The target is Immunity protein 53, from Hyphomicrobiales, possibly a single domain of it.

Target sequence: MDLRWSINLLEDGAVVTQDGEYLGTWGIDESDAIYEFTPDGAADPLLCSGFVKFLCDHIKQWHSQQQSGGA

Starting nanobody, numbered sequentially along the chain: QVQLVESGGGLVQAGGSLRLACIASGRSISDFNVAWFRQAPGKEREFVAAIFRIAGATYYGESVKGRFTISRDNAKNTVYLQMNRLKPEDTAVYFCAANDDDVMIIGDPNAYDFWGQGTQVTVSS

Predicted structure:
């Protein structure tokens, strides 16, 4: 599997960073038109978009915010 | 710029139904992700339901799943919230909110730029 981008949406539904950190799952809604991101540990989707690029950009932004309180 | 006005609130007995409307002016409602939030006295705003502007995907808060239905009527420039099997716990001021982002942050009130003034729903036991 090629982890080419900052956020990678894998065919098995995993969402991983370029370094291989697992962030949660992605999927397509009932209409087959909307991509959804559910963070690891969450019961419901957090983000949705009609465009994979915009979804990934927002996942990256969300992930950065989660790390602001790190170390 | 868009303006949102809620209507359809009122007093209803437990087990009853109401339909709220969020009427947009200034711009077409079809340009927006639209959500309903509610706030009971002394509590924080709670996510109720949302409809995404593309393809009309819908999302619901856990406490209302199966009882409430969000829908959009572009011809009337309106988003509706159909509320069935109402409980006293549904008593709150209901707010309509919108943004025109390509990504919807589902359930976060801080993600919405435009807000209505709210409409009171009171459910008596």
């Amino acid at each position: 599997m090629d982890l080419r981008w900052s956020i990678n949406l894998l065919e098995d539904g995993a969402v991983v960073t370029q370094d291989g950190e697992y962030l949660g799952t992605w999927g397509i809604d009932e209409s087959d038109a909307i991509y959804e991101f559910t963070p690891d540990g969450a019961a419901d989707p957090l983000l949705c978009s009609g465009f994979v690029k915009f979804l990934c950009d927002h996942i990256k932004q969300w992930h950065s915010q989660q790390q602001s309180g790190g170390a | 710029q868009v303006q949102l006005v809620e209507s359809g609130g009122g007093l209803v007995q437990a087990g009853g139904s109401l339909r709220l409307a969020c009427i947009a002016s200034g711009r077409s409602i079809s340009d927006f992700n639209v959500a309903w939030f509610r706030q009971a006295p002394g509590k924080e705003r709670e996510f109720v339901a949302a409809i995404f502007r593309i393809a009309g995907a819908t999302y619901y808060g856990e406490s209302v799943k199966g009882r409430f239905t969000i829908s959009r009527d572009n011809a009337k420039n309106t988003v509706y919230l159909q509320m069935n099997r109402l409980k006293p716990e549904d008593t709150a001021v209901y707010f309509c909110a919108a943004n025109d982002d390509d990504v919807m942050i589902i359930g976060d009130p801080n993600a919405y730029d435009f807000w209505g003034q709210g409409t009171q729903v009171t459910v008596s036991s």

All structures and binding outcomes here are computational predictions; none has been measured experimentally.

The first round changes the binder's Val103 and Met104, both in CDR3, to Leu. The variant is predicted to be the weaker binder. Val103 sits against target Leu47, Ser49, Phe54 and His58, while Met104 forms a backbone hydrogen bond with target Cys48. The variant cannot be placed reliably, and neither mutation can be blamed alone.

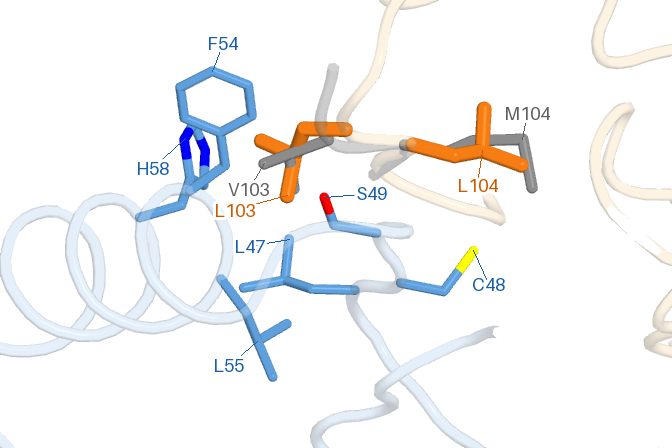
Val103 to Leu and Met104 to Leu near target Cys48, Phe54 and His58, with old side chains gray, new ones orange and target residues blue. Each close-up shows one of several predicted models, with close polar atoms joined by dashes; the text counts only contacts that most of the models share.

For Tyr59 to His in CDR2 with Ile106 to Leu, the predicted result is a large loss relative to the parent sequence. Tyr59 hydrogen-bonds to target Glu36, and Ile106 lies along target Pro45, Leu46 and Cys48. No dependable complex emerges. A shorter histidine may not reach the carboxylate, or leucine's different branching may fit poorly.

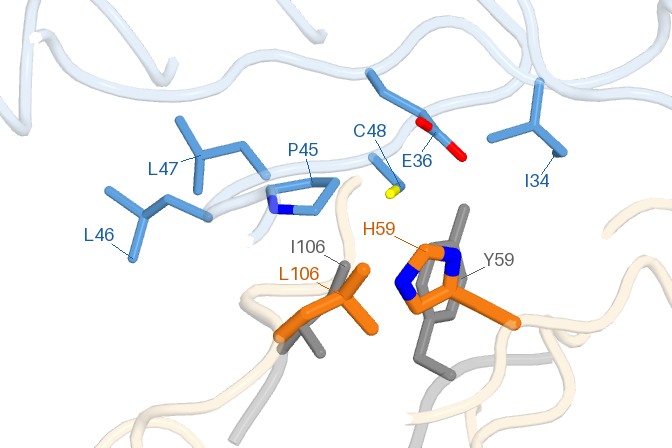
Tyr59 to His and Ile106 to Leu beside target Glu36, Pro45 and Leu46.

With Phe52 to Ile and Val103 to Ala, the binder ends up binding far worse in the prediction. Phe52, in CDR2, covers target Ile34, Cys48 and Ser49. Both mutations shrink a hydrophobic contact residue, which may be why the variant finds no clear position.

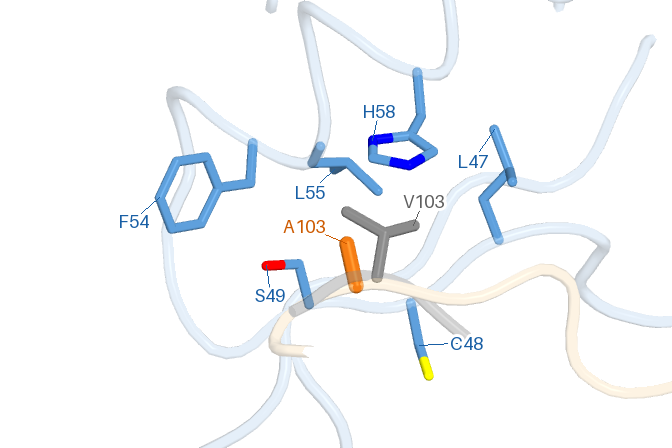
Val103 to Ala near target Leu47, Phe54 and His58.

If Phe52 to Asp goes ahead alone, the parent sequence is expected to remain the better binder. The placement is again uncertain. A small, charged carboxylate is probably a poor substitute for a ring against target Ile34 and Cys48.

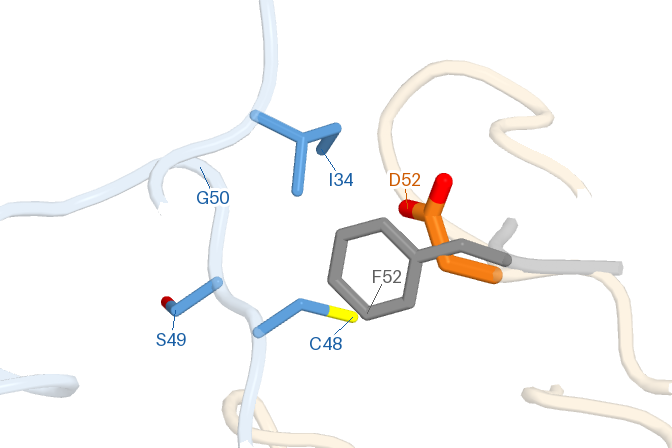
Phe52 to Asp beside target Ile34, Cys48 and Ser49.

Predicted binding after Gly56 to Asp and Ile105 to Arg is better than that of the parent sequence. Position 56 makes no lasting contact before or after. Arg105 rests on target Leu47 as isoleucine does, presumably through its aliphatic stem. The contacts do not explain the gain; both mutations are carried forward.

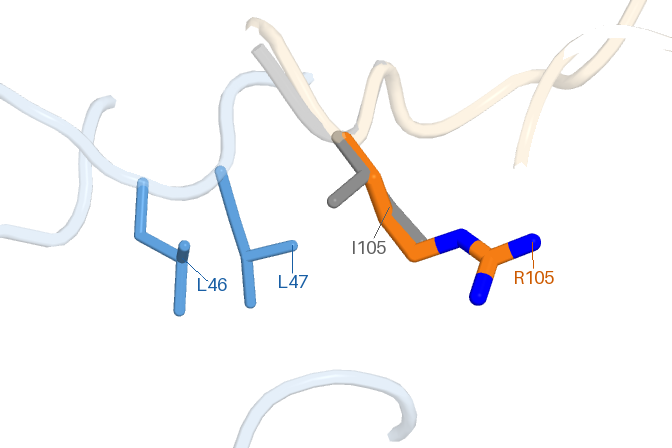
Ile105 to Arg next to target Leu46 and Leu47.

The next variant carries Asp102 to Phe and Ala111 to Gly. It is modelled as the stronger binder, and both mutations stay. Phe102 keeps aspartate's backbone hydrogen bond to target Ser49 and its contact with target Phe54, and also reaches target Phe51. An aromatic ring plausibly suits these two phenylalanines better than a charge does, though Gly111, which has no steady contact, could contribute indirectly.

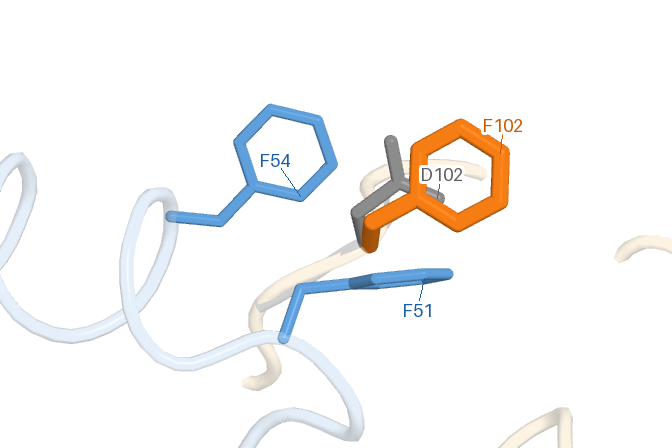
Asp102 to Phe with target Phe51 and Phe54.

For Phe52 to Tyr with Ile106 to Phe, the computed result is a large loss. Tyr52 adds hydrogen bonds to target Ser49 and the Gly50 backbone, and binder Ile54 gains target Phe51. However, Phe106 lacks the contact that Ile106 now makes with target Leu47, binder Ala55 leaves target Ile34, and framework residues Lys65 and Glu62 lose their respective salt bridge and like-charge pairing with target Asp44. The bulkier side chains may shift the binder enough to outweigh the new bonds.

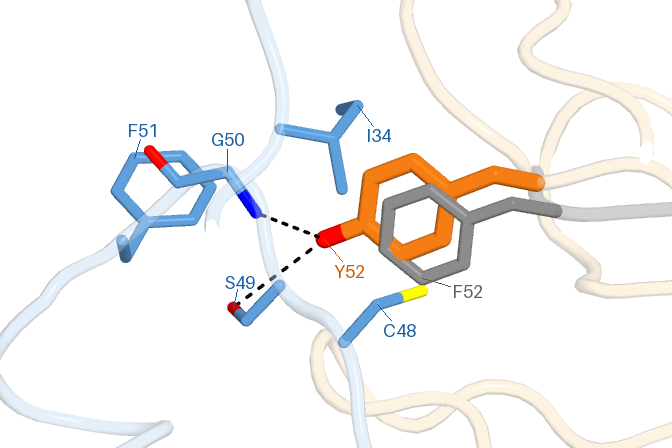
Phe52 to Tyr near target Ile34, Ser49 and Gly50.

With Phe102 and Val103 both changed to Ile, predicted binding ends up far worse. Ile102 keeps the backbone bond but loses target Phe51. Ile103 trades target Ser49 and Phe54 for Cys48 and Leu55, suggesting that even one extra carbon reseats it. Either change could account for the drop.

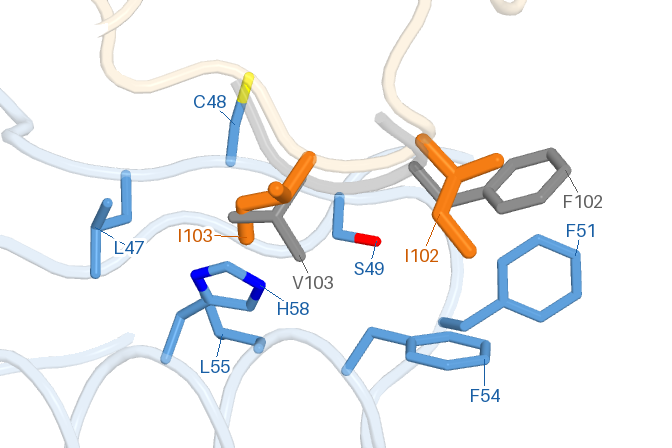
Phe102 to Ile and Val103 to Ile among target Phe51, Phe54, Leu55 and His58.

If the binder's Ile54 becomes Asn and Asn99 becomes Asp, the parent sequence is predicted to be outperformed. By now Ile54 only grazes target Ile34. Neither new residue holds a contact, and binder Ala55 loses its own with Ile34, so the contacts offer no explanation. Both mutations are kept.

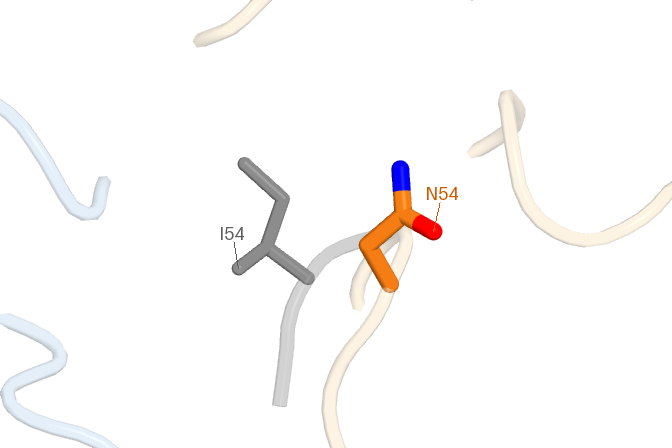
The binder's Ile54 to Asn, with no target residue close enough to draw.

Modelled binding after Ala57 to Ile and Asp101 to Thr is worse than that of the parent sequence. Ile57 still meets target Ile34 and adds Asp29, but loses alanine's backbone hydrogen bond to target Asp32. Thr101 gives up aspartate's hydrogen bond to target His58. The round cannot separate these effects.

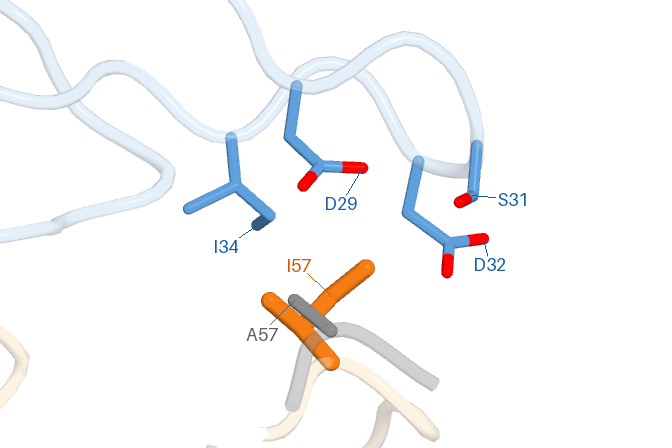
Ala57 to Ile near target Asp29, Asp32 and Ile34.

Asp101 to Ser is then made alone. The variant is predicted to be neither stronger nor weaker, and the parent sequence stands. Serine also loses the hydrogen bond to target His58, so that bond appears dispensable.

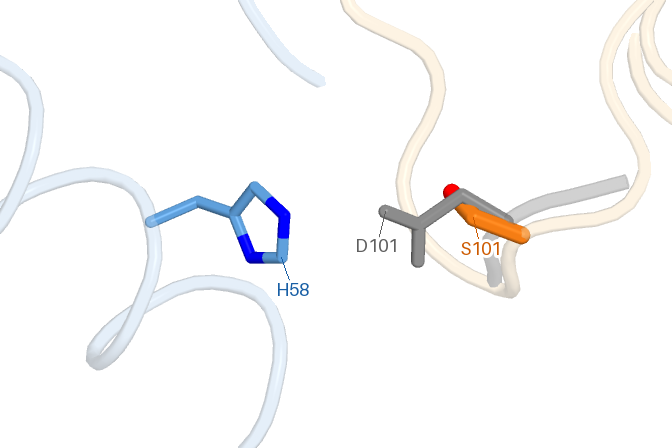
Asp101 to Ser near target His58.

For Tyr59 to His with Val103 to Tyr, the predicted result is a large loss. The variant has no trustworthy placement. Tyrosine may be too large for valine's seat between target Leu47 and Phe54, but His59 also puts the bond to target Glu36 at risk.

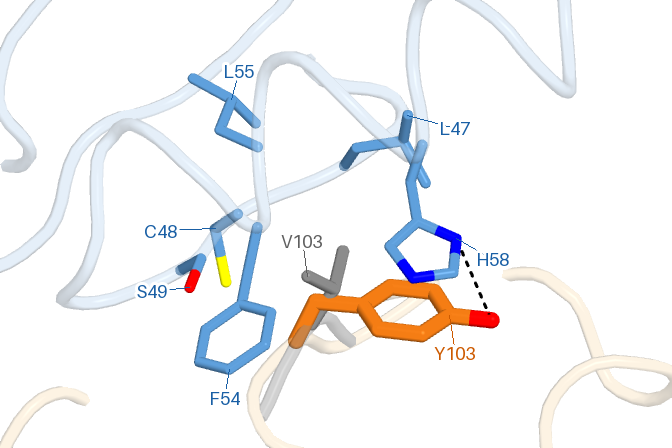
Val103 to Tyr among target Leu47, Phe54 and His58.

With Ala57 to Met and Val103 to Pro, the binder is expected to bind far worse. Its position is unresolved. Proline could distort the backbone just before Met104 pairs with target Cys48, although Met57, replacing a residue beside target Ile34, may share responsibility.

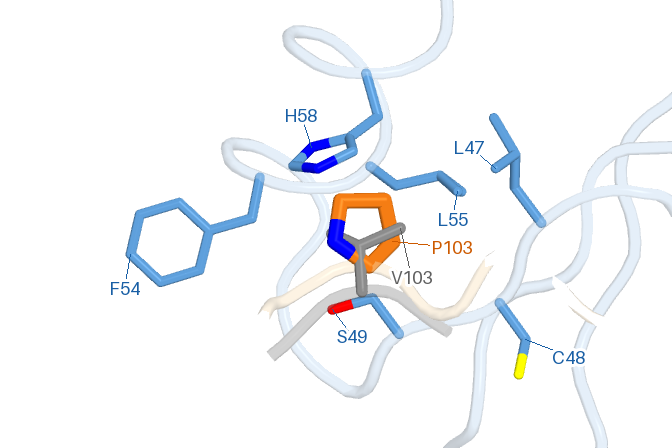
Val103 to Pro, laid onto the earlier design's pose near target Leu47, Cys48 and Phe54.

If Asp101 to Thr and Arg105 to Met go ahead, the parent sequence remains the better predicted binder. Met105 preserves the contact with target Leu47, and binder Ala55 regains target Ile34. Thr101 loses the bond to target His58, but serine does so without cost. Threonine's branching or the removal of a positive charge facing an acidic target may matter instead.

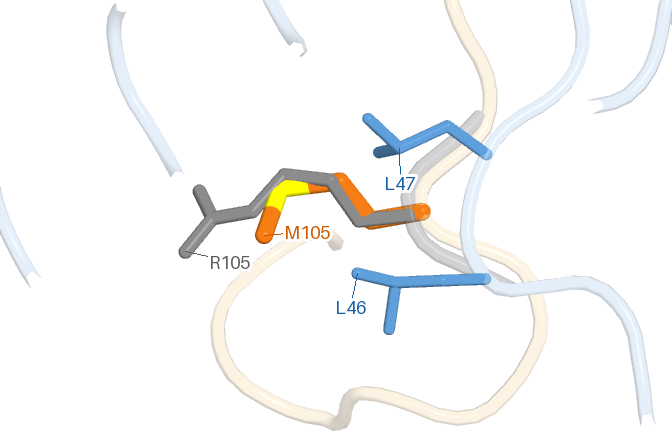
Arg105 to Met beside target Leu46 and Leu47.

Computed binding after Arg105 to Tyr and Ile106 to Arg is far worse than that of the parent sequence. No reliable arrangement is found. Arg106 would bring a long, charged side chain to the nonpolar stretch from target Pro45 to Cys48, a likely mismatch, though Tyr105 is not tested separately.

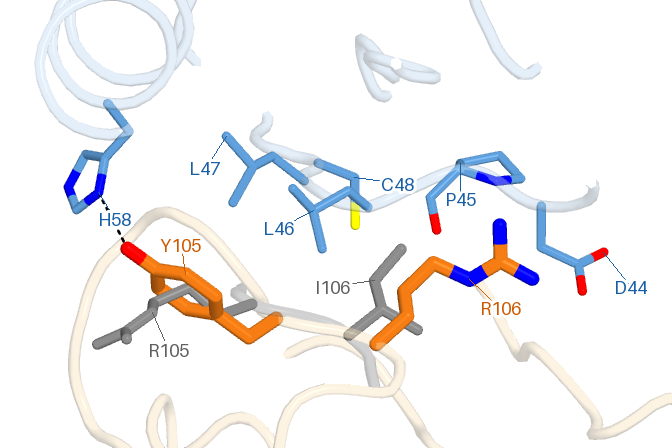
Arg105 to Tyr and Ile106 to Arg along target Pro45, Leu46 and Leu47.

The Ala57 to Arg variant is predicted to be the stronger binder and becomes the parent sequence. Arginine gives up the backbone bond to target Asp32, keeps the contact with target Ile34 and forms a salt bridge with target Glu36. Since this mutation stands alone, the gain belongs to it, probably through that charge pairing.

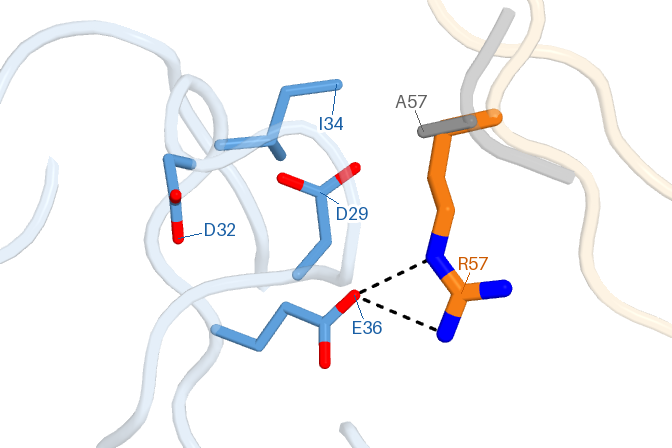
Ala57 to Arg near target Asp32, Ile34 and Glu36.

For Asp101 to Phe, the predicted result is a loss relative to the parent sequence. The bond to target His58 disappears and the ring finds no steady partner. Given that serine is tolerated, the cost more likely comes from bulk or exposed hydrophobic surface.

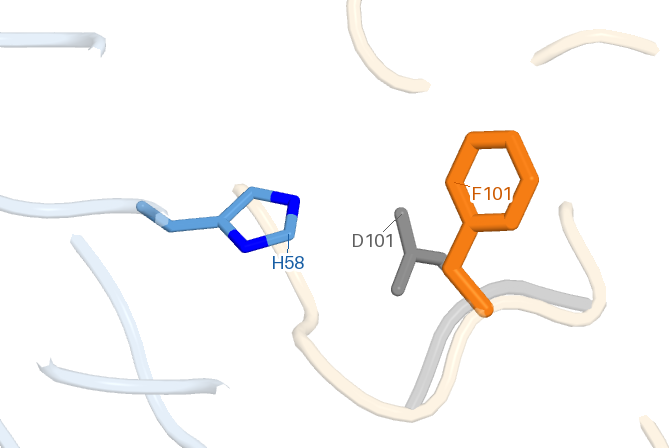
Asp101 to Phe near target His58.

The best design carries Ile54 to Asn, Gly56 to Asp, Ala57 to Arg, Asn99 to Asp, Asp102 to Phe, Ile105 to Arg and Ala111 to Gly. It is predicted to bind far better than the starting nanobody, with a confidently modelled interface.

Final sequence: QVQLVESGGGLVQAGGSLRLACIASGRSISDFNVAWFRQAPGKEREFVAAIFRNADRTYYGESVKGRFTISRDNAKNTVYLQMNRLKPEDTAVYFCAADDDFVMRIGDPNGYDFWGQGTQVTVSS

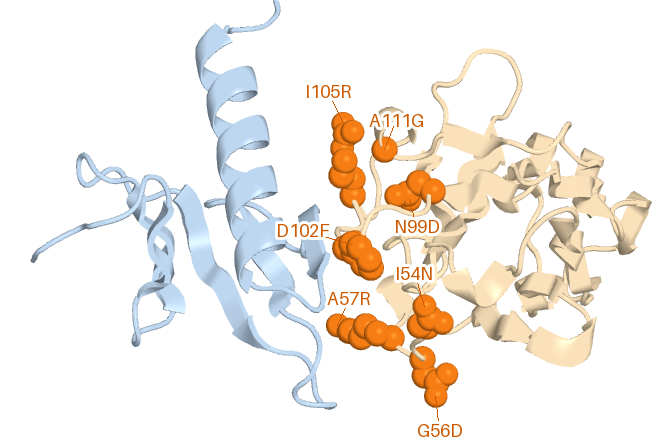
The final complex, with the target pale blue, the binder pale orange and side chains that differ from the start as orange spheres.

The predictions favor a binder whose CDR3 runs along the target's strand, with Met104 and Ile106 bonding backbone to backbone with target Cys48 and Leu46. Around that pairing, they favor compact Val103 against the target's strand and helix, aromatic Phe102 against target Phe51 and Phe54, Arg105 over target Leu47, and a small polar residue, Asp or Ser, at binder position 101. In CDR2, they favor Phe52 against target Ile34, with Tyr59 and positively charged Arg57 both engaging target Glu36. Framework Lys65 adds a salt bridge to target Asp44.

The predictions disfavor Asp at binder position 52 and Phe at 101. Every variant that replaces Tyr59, Val103 or Ile106 also fares worse, even with a similar side chain. Those mutations always come paired with another, so the evidence is indirect, but these residues are best left in place.